# Side-chain requirements for a nanobody against a bacterial HPt domain

The site on this bacterial HPt domain-containing protein poses two chemical problems at once. One part is a largely helical surface of leucine, isoleucine and phenylalanine side chains, while the adjoining part presents histidine, lysine, glycine, serine and asparagine. A binder spanning both has to fit a nonpolar surface while compensating the polar groups from which it displaces water.

The target sequence is: MNELKYDIKKIVEFLGGGIDETIIASLIGIFVSSVNDEFPAFAEAVAADDRSAIHKIGHKLKGSSANLGFEYFRKLCEDLEQHARNDLDFDYKAAFEQLGTEKQSIEEWFDSVKADYGL

The starting binder is a nanobody (VHH) with the sequence: QVQLVESGGGLVQAGGSLRLSCAASRRTDGAYYFAWFRQAPGKEREFVAKIFTIVDIATYGDSVKGRFTISRDKGKNTVYLQMDSLKPEDTAVYYCAALVDFFDSTEVDDYNYWGQGTQVTVSS

Structure prediction before any mutation:
Amino acid sequence: MNELKYDIKKIVEFLGGGIDETIIASLIGIFVSSVNDEFPAFAEAVAADDRSAIHKIGHKLKGSSANLGFEYFRKLCEDLEQHARNDLDFDYKAAFEQLGTEKQSIEEWFDSVKADYGL
Amino acid sequence: QVQLVESGGGLVQAGGSLRLSCAASRRTDGAYYFAWFRQAPGKEREFVAKIFTIVDIATYGDSVKGRFTISRDKGKNTVYLQMDSLKPEDTAVYYCAALVDFFDSTEVDDYNYWGQGTQVTVSS
């Protein structure tokens, strides 16, 4: 698994700097909540080989992760989205499993730091 | 529901300036992005500028970078597009749009709410 280092200060830099880290922590919380809300439907779409649903959910989570510069998560979503959009044979299950692993890595990291921001 | 009303369009000479306004309903606190799009005659609606409401960070289409500035006044629920150094190619109907979901996008189909548009005409 390709594990990316996460750092609120790097996300501040990604967004152009000069942003309160507490605001960034709140945005990460919104991202994690959004992913958790979509993930059951995404899993069902992958299990059913529902290309339309894979495309739509992948597109949304690609955009959500792009807000905060979670680049590996974004790339995995993009791969799922683009293959499904073009109705291509692709190991959607394996790609989704990788996405699930990356989701968990982000969540575990955020859980480890969120108390520093009153979350 | 979010309602968006554009104003400030009109006729202007090339090299001139205009400032567009987009008055948004009370429910704009649910929107993560406000954006301006434009549609020239016979063309598809294209992205012009967007502002991420949480941190007021702006992004611009390549054709308008350095000439246009998006900003907002949270107290008035109003989004602005300052258009400087206008060119005849900027002639279009300009639309304000809002995206209420937490994801970054410049695609027309991703935006939830739209204004009726305001005409900008740049004469040579």

All structures and binding changes described here are computational predictions, not experimental observations. Residues are numbered sequentially along each chain, not by an antibody convention. Each mutant is made from, and compared with, the best design so far, called the working design.

In the starting model, the binder's CDR2 loop meets the nonpolar surface, with Phe52 and Ile54 against target Leu27, Val55 against Ile19, and Ile57 against Leu15. CDR3 lies along the target helix that carries His59 to Asn67 and also reaches Ile30 and Phe31. From CDR1, Tyr33 contacts target Asn67.

## 1. Phe103→Gly

For the Phe103→Gly mutant, predicted affinity declines. In CDR3, Phe103 lies against target Lys60, Gly63 and Ser64, whereas glycine only grazes this stretch. The neighbouring binder residue, Phe102, also loses its backbone hydrogen bond to target Ser64. Because target Gly63 has no side chain, it probably leaves a hollow that the binder needs some bulk to fill. The edit is discarded.

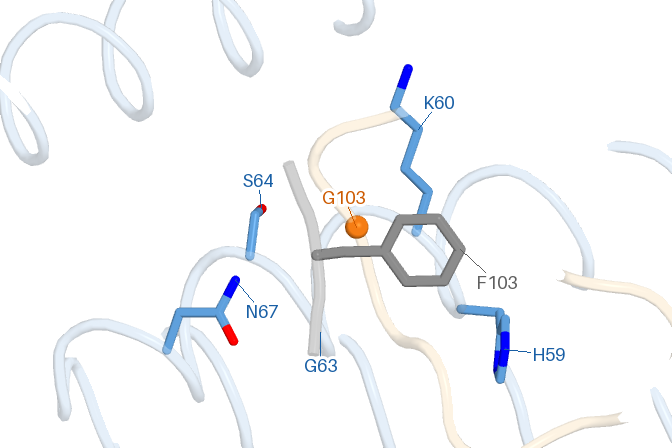
Phe103→Gly is shown with the old side chain in gray, the new residue in orange, and target residues including Lys60, Gly63 and Ser64 in blue. Only one of the repeated predictions is pictured each time, with dashes for its possible hydrogen bonds; a bond that most other predictions lack is treated as absent in the text.

## 2. Phe52→Leu

The Phe52→Leu mutant's computed affinity for the target is roughly maintained. The CDR2 phenylalanine rests on target Leu27, while leucine finds no lasting contact. Binder Phe102, however, now reaches Leu27, which may offset the loss. With no clear gain, the working design keeps Phe52.

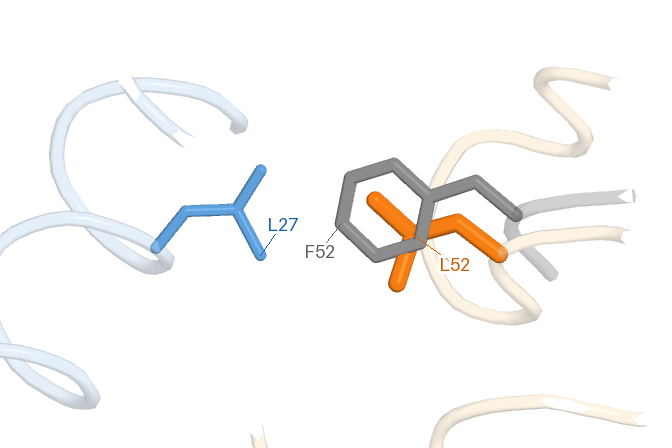
Phe52→Leu is shown beside target Leu27.

## 3. Phe102→Trp

As for Phe102→Trp, the nanobody is predicted to bind far worse. Phe102 in CDR3 bridges the two parts of the site, touching target Ile30, Phe31 and Asn67 while its backbone hydrogen-bonds to Ser64. The tryptophan mutant cannot be placed reliably on the target, so its contacts are unknown. One plausible reading is that the larger indole does not fit between the helices. Phe102 stays.

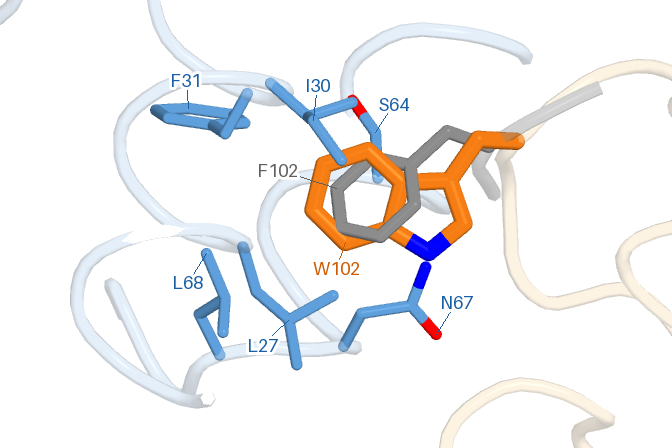
Phe102→Trp is shown among target residues including Ile30, Phe31, Ser64 and Asn67.

## 4. Ile54→Val

When Ile54→Val is introduced into the working design, modelled binding is essentially unchanged. Both side chains at this CDR2 position sit against target Leu27, which suggests that the extra carbon of isoleucine adds little. The edit is not carried forward.

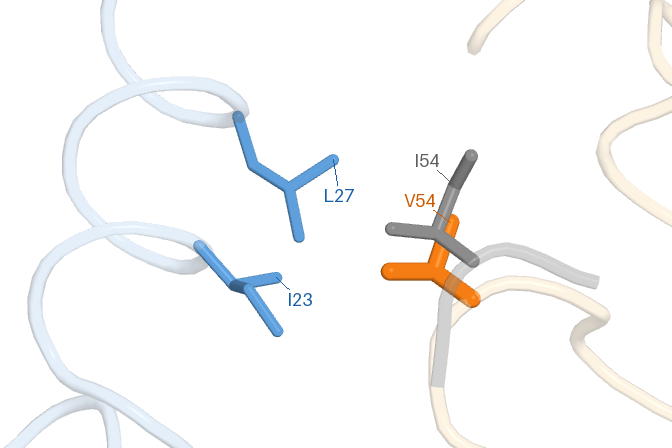
Ile54→Val is shown with target Ile23 and Leu27.

## 5. Tyr33→Leu

For the Tyr33→Leu mutant, predicted affinity falls sharply. Tyr33 in CDR1 both leans on target Asn67 and hydrogen-bonds to it, and no dependable bound arrangement emerges with leucine. A shorter, purely nonpolar side chain cannot offer a hydrogen bond to the asparagine amide, which may account for the loss. Tyr33 is retained.

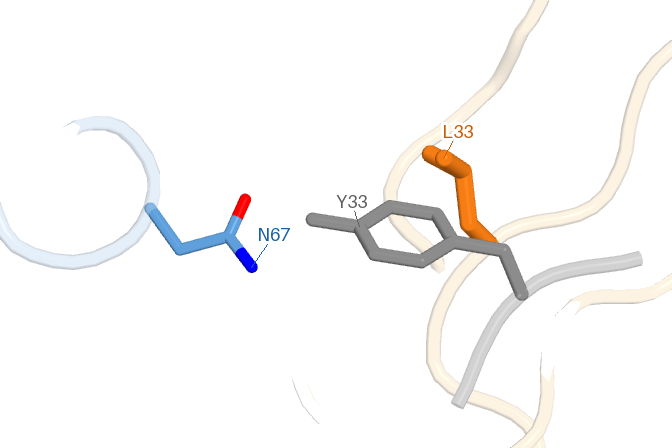
Tyr33→Leu is shown next to target Asn67.

## 6. Ile54→Leu

The Ile54→Leu mutant's expected affinity stays about level. Leucine preserves the contact that isoleucine makes with target Leu27. Together with the valine result, this suggests that the nonpolar surface here accepts aliphatic side chains with little regard to their branching. The working design is unchanged.

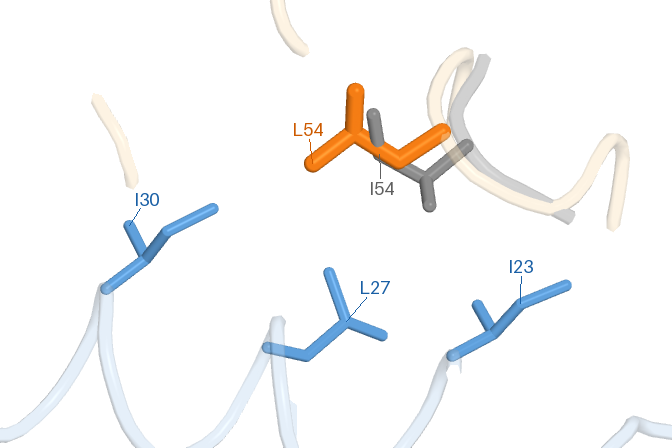
Ile54→Leu is shown with target Ile23, Leu27 and Ile30.

## 7. Phe52→Tyr

With Phe52→Tyr, the nanobody ends up binding better in the prediction. The ring trades its contact with target Leu27 for one with Asn67, and the tyrosine hydrogen-bonds to that residue's backbone. Binder Phe102 takes up contact with Leu27, although binder Ile57 and Asp110 lose their close fit against target Leu15 and His59, respectively. The added hydroxyl, by reaching a polar backbone group, may outweigh those losses in this setting. This mutant becomes the working design.

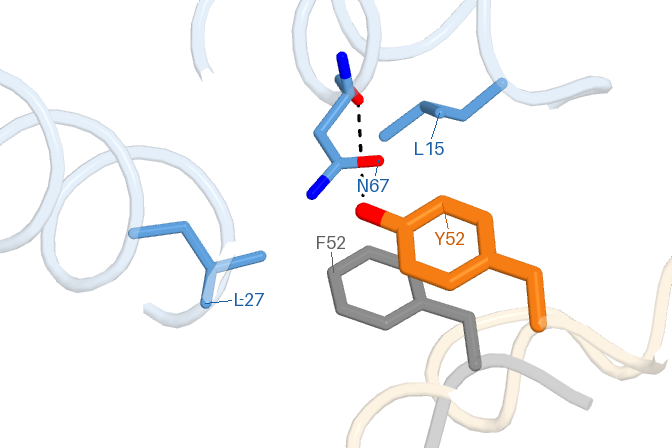
Phe52→Tyr is shown with target Leu15, Leu27 and Asn67.

## 8. Phe103→Met

When Phe103→Met is introduced into the working design, predicted binding improves. Methionine still covers target Lys60 and Gly63 but gives up Ser64, which binder Phe102 now presses against. Binder Ile57 recovers target Leu15, and binder Asp101 gains close contact with Lys60. Against this, binder Tyr52 loses its hydrogen bond and packing with target Asn67, and binder Asp104 fits less closely against Gly63.

A flexible side chain may fill the space over Gly63, as glycine could not, while letting its neighbours settle better than a rigid ring does. The working design now carries Tyr52 and Met103.

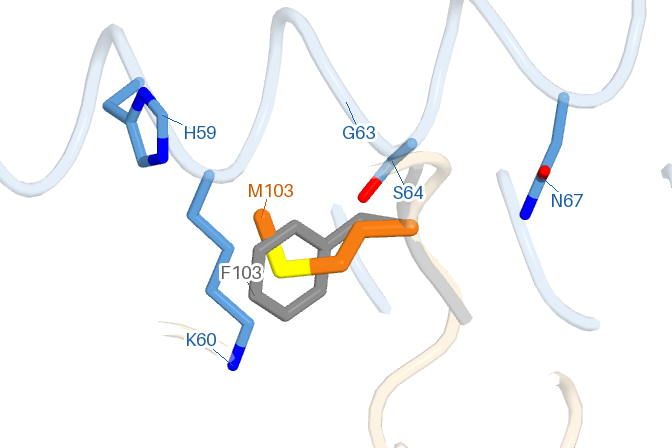
Phe103→Met is shown against target residues including Lys60, Gly63 and Ser64.

## 9. Asp110→Glu

For the Asp110→Glu mutant, computed affinity drops steeply. Asp110 in CDR3 hydrogen-bonds to target His59 and lies against it, while the glutamate mutant yields no trustworthy complex. Since the charge is conserved, the likely cause is geometric: an extra methylene may carry the carboxylate past the histidine or disturb the loop. Asp110 is kept.

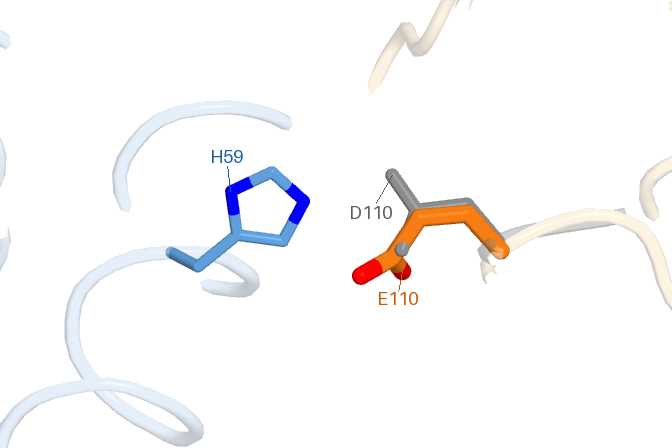
Asp110→Glu is shown near target His59, with the mutant laid onto the working design's pose.

## 10. Tyr52→Asn

The Tyr52→Asn mutant's predicted affinity holds about steady. In this working design, Tyr52 only brushes target Leu15, Leu27 and Asn67, and asparagine keeps just a glancing contact with Asn67. Elsewhere, binder Asp101 gains a salt bridge to target Lys60, while binder Asp104 loses its backbone hydrogen bond to Asn67. Removing a ring that is already poorly engaged appears to cost little. The edit is not adopted.

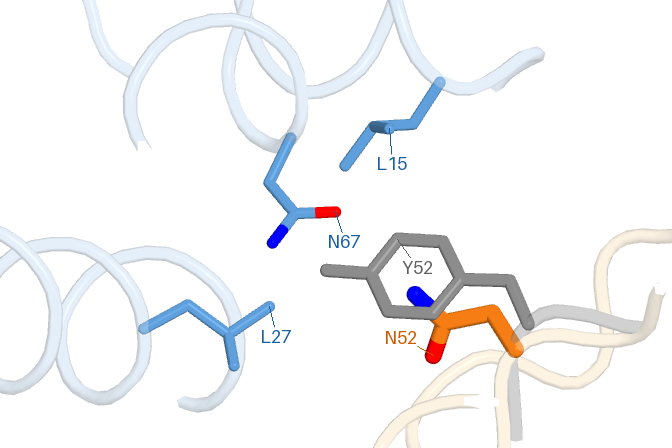
Tyr52→Asn is shown with target Leu15, Leu27 and Asn67.

## 11. Phe102→Met

As for Phe102→Met, the nanobody is expected to bind worse. Here the phenylalanine contacts target Leu27, Ile30, Phe31, Ser64, Asn67 and Leu68. Methionine keeps the aliphatic partners and the backbone hydrogen bond to Ser64, but no longer nestles against Phe31, Ser64 or Asn67. Binder Asp101 and Met103 also lose their packing with target Lys60, and binder Asp104 its backbone bond to Asn67, although Tyr52 now touches and hydrogen-bonds to that asparagine.

Given the tryptophan result as well, this space seems matched to the size and flat shape of a phenyl ring. Phe102 remains.

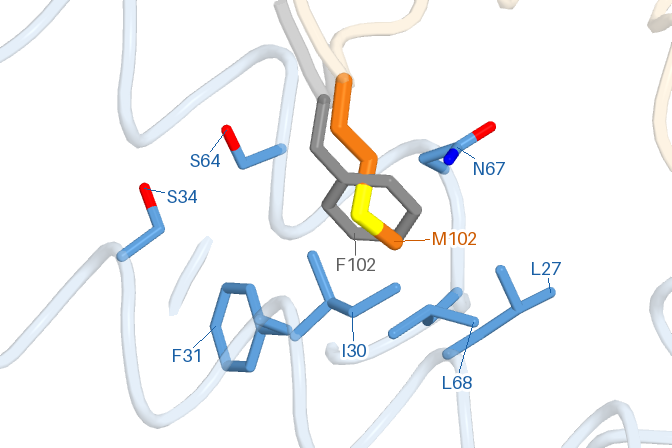
Phe102→Met is shown among target residues including Leu27, Ile30, Phe31 and Leu68.

## 12. Tyr33→Lys

When Tyr33→Lys is introduced into the working design, modelled binding is greatly weakened. Tyr33 hydrogen-bonds to target Asn67, and with lysine the position of the binder becomes too uncertain to assign contacts. Lysine can donate hydrogen bonds, but it is flexible and charged. Its failure alongside leucine suggests a need for a polar group held on a rigid ring, or for the ring's support of the nearby loops. The edit is dropped.

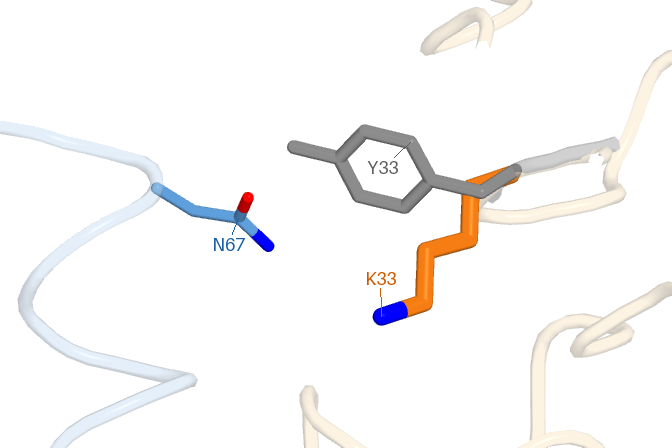
Tyr33→Lys is shown near target Asn67, with the mutant superimposed on the working design's pose.

## 13. Tyr52→Phe

For the Tyr52→Phe mutant, predicted affinity improves. Where tyrosine makes only marginal contacts, the restored phenylalanine sits against both target Leu27 and Asn67. Binder Tyr32 also comes to rest on target Ile30, and binder Asp101 forms a salt bridge with Lys60.

This reverses an edit that was favorable when position 103 held phenylalanine. With Met103 present, the tyrosine has lost its backbone partner, so its hydroxyl may simply hinder the ring from seating. The mutant, with Phe52 and Met103, becomes the working design.

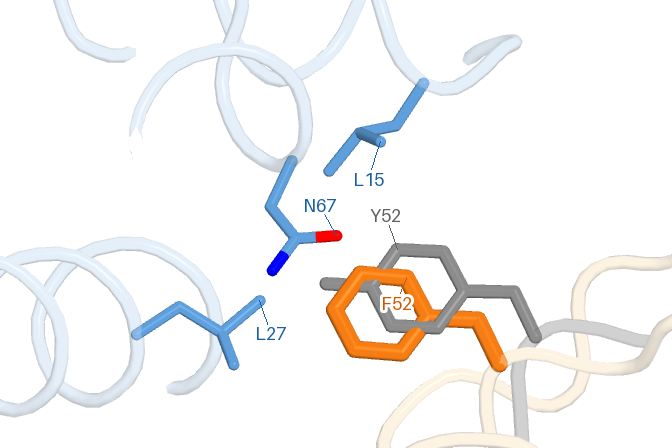
Tyr52→Phe is shown with target Leu15, Leu27 and Asn67.

## 14. Phe52→Thr

The Phe52→Thr mutant's computed affinity decreases greatly. The phenyl ring spans target Leu27 and Asn67, whereas threonine makes no persistent contact with the target. The small, polar side chain probably lacks the reach to replace a ring that is now well seated. The working design keeps Phe52.

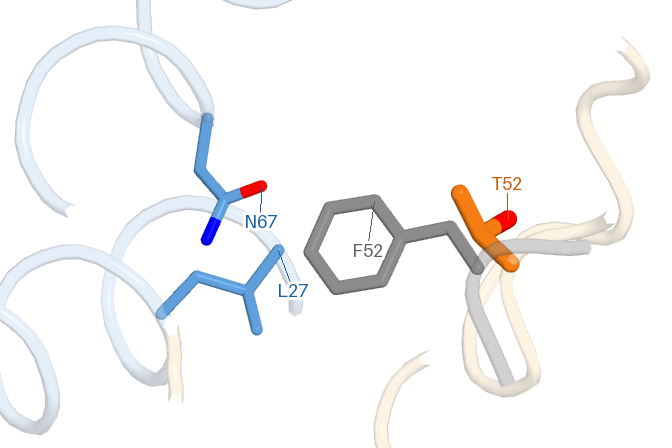
Phe52→Thr is shown with target Leu27 and Asn67.

## 15. Phe52→Ile

With Phe52→Ile, the nanobody ends up binding far worse in the model. Isoleucine also fails to hold the contacts with target Leu27 and Asn67, so nonpolar character alone appears insufficient. Isoleucine and threonine both branch at the β-carbon, unlike the tolerated leucine and asparagine, and may distort CDR2. Those milder edits were compared with different working designs, however, so branching cannot be separated from context. The edit is discarded.

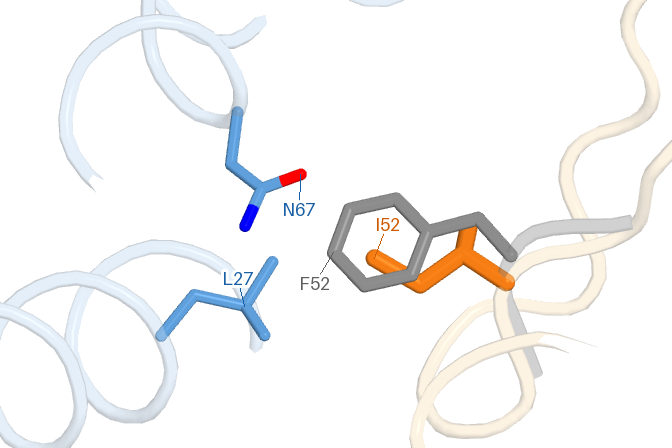
Phe52→Ile is shown beside target Leu27 and Asn67.

## 16. Tyr32→Leu

When Tyr32→Leu is introduced into the working design, predicted binding is much weaker. Tyr32 in CDR1 lies against target Ile30, while leucine has no stable partner on the target, and binder Phe52 loses its contact with Asn67. The broad aromatic side chain may both cover Ile30 and help position the neighbouring loops. Tyr32 is retained.

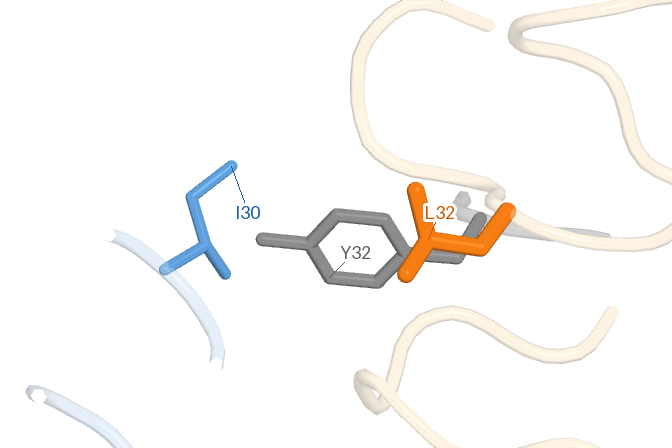
Tyr32→Leu is shown next to target Ile30.

## The resulting design and the preferences of the site

The best design overall is the mutant from section 13: QVQLVESGGGLVQAGGSLRLSCAASRRTDGAYYFAWFRQAPGKEREFVAKIFTIVDIATYGDSVKGRFTISRDKGKNTVYLQMDSLKPEDTAVYYCAALVDFMDSTEVDDYNYWGQGTQVTVSS

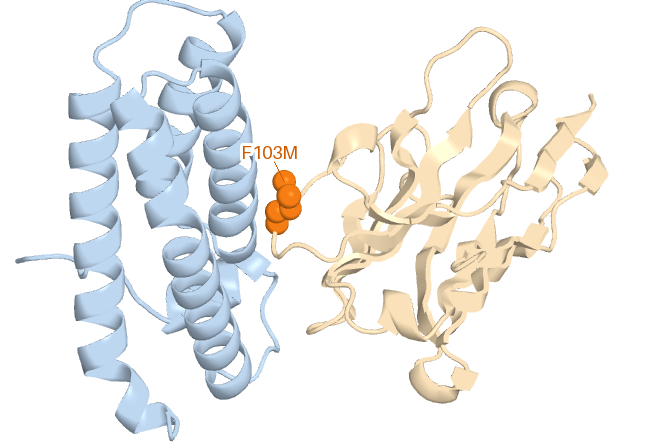
The whole final complex is shown with the target in pale blue, the binder in pale orange, and the side chain that differs from the start as orange spheres.

This design is predicted to bind far better than the starting nanobody, and its interface is modelled with confidence. Because position 52 returns to phenylalanine, the whole gain belongs to Phe103→Met.

On the nonpolar surface, the predictions favor aromatic side chains of particular sizes. Binder Phe102 fits against target Ile30 and Phe31 while reaching Ser64 and Asn67, and binder Tyr32 adds cover over Ile30. With Met103 in place, binder position 52 is best served by phenylalanine, spanning target Leu27 and Asn67. Binder position 54 accepts isoleucine, valine or leucine. Binder Val55 and Ile57 cover the patch formed by target Ile19 and Leu15, but alternatives there are untested.

Along the polar helix, the predictions favor a flexible methionine at binder position 103 over target Lys60 and Gly63, a tyrosine at 33 to hydrogen-bond with Asn67, and a short aspartate at 110 for His59. Binder Asp101 supplies a salt bridge to target Lys60, and binder Asp104 makes backbone hydrogen bonds to Gly63 and Asn67, though neither position is varied here.

The edits to avoid, by these predictions, are removing the side chain at 103, putting tryptophan or methionine at 102, lengthening the acid at 110, placing threonine or isoleucine at 52, and replacing either CDR1 tyrosine with the non-aromatic residues tried. Since the preference at position 52 shifts with the residue at 103, an accepted edit is worth revisiting whenever another part of the interface changes.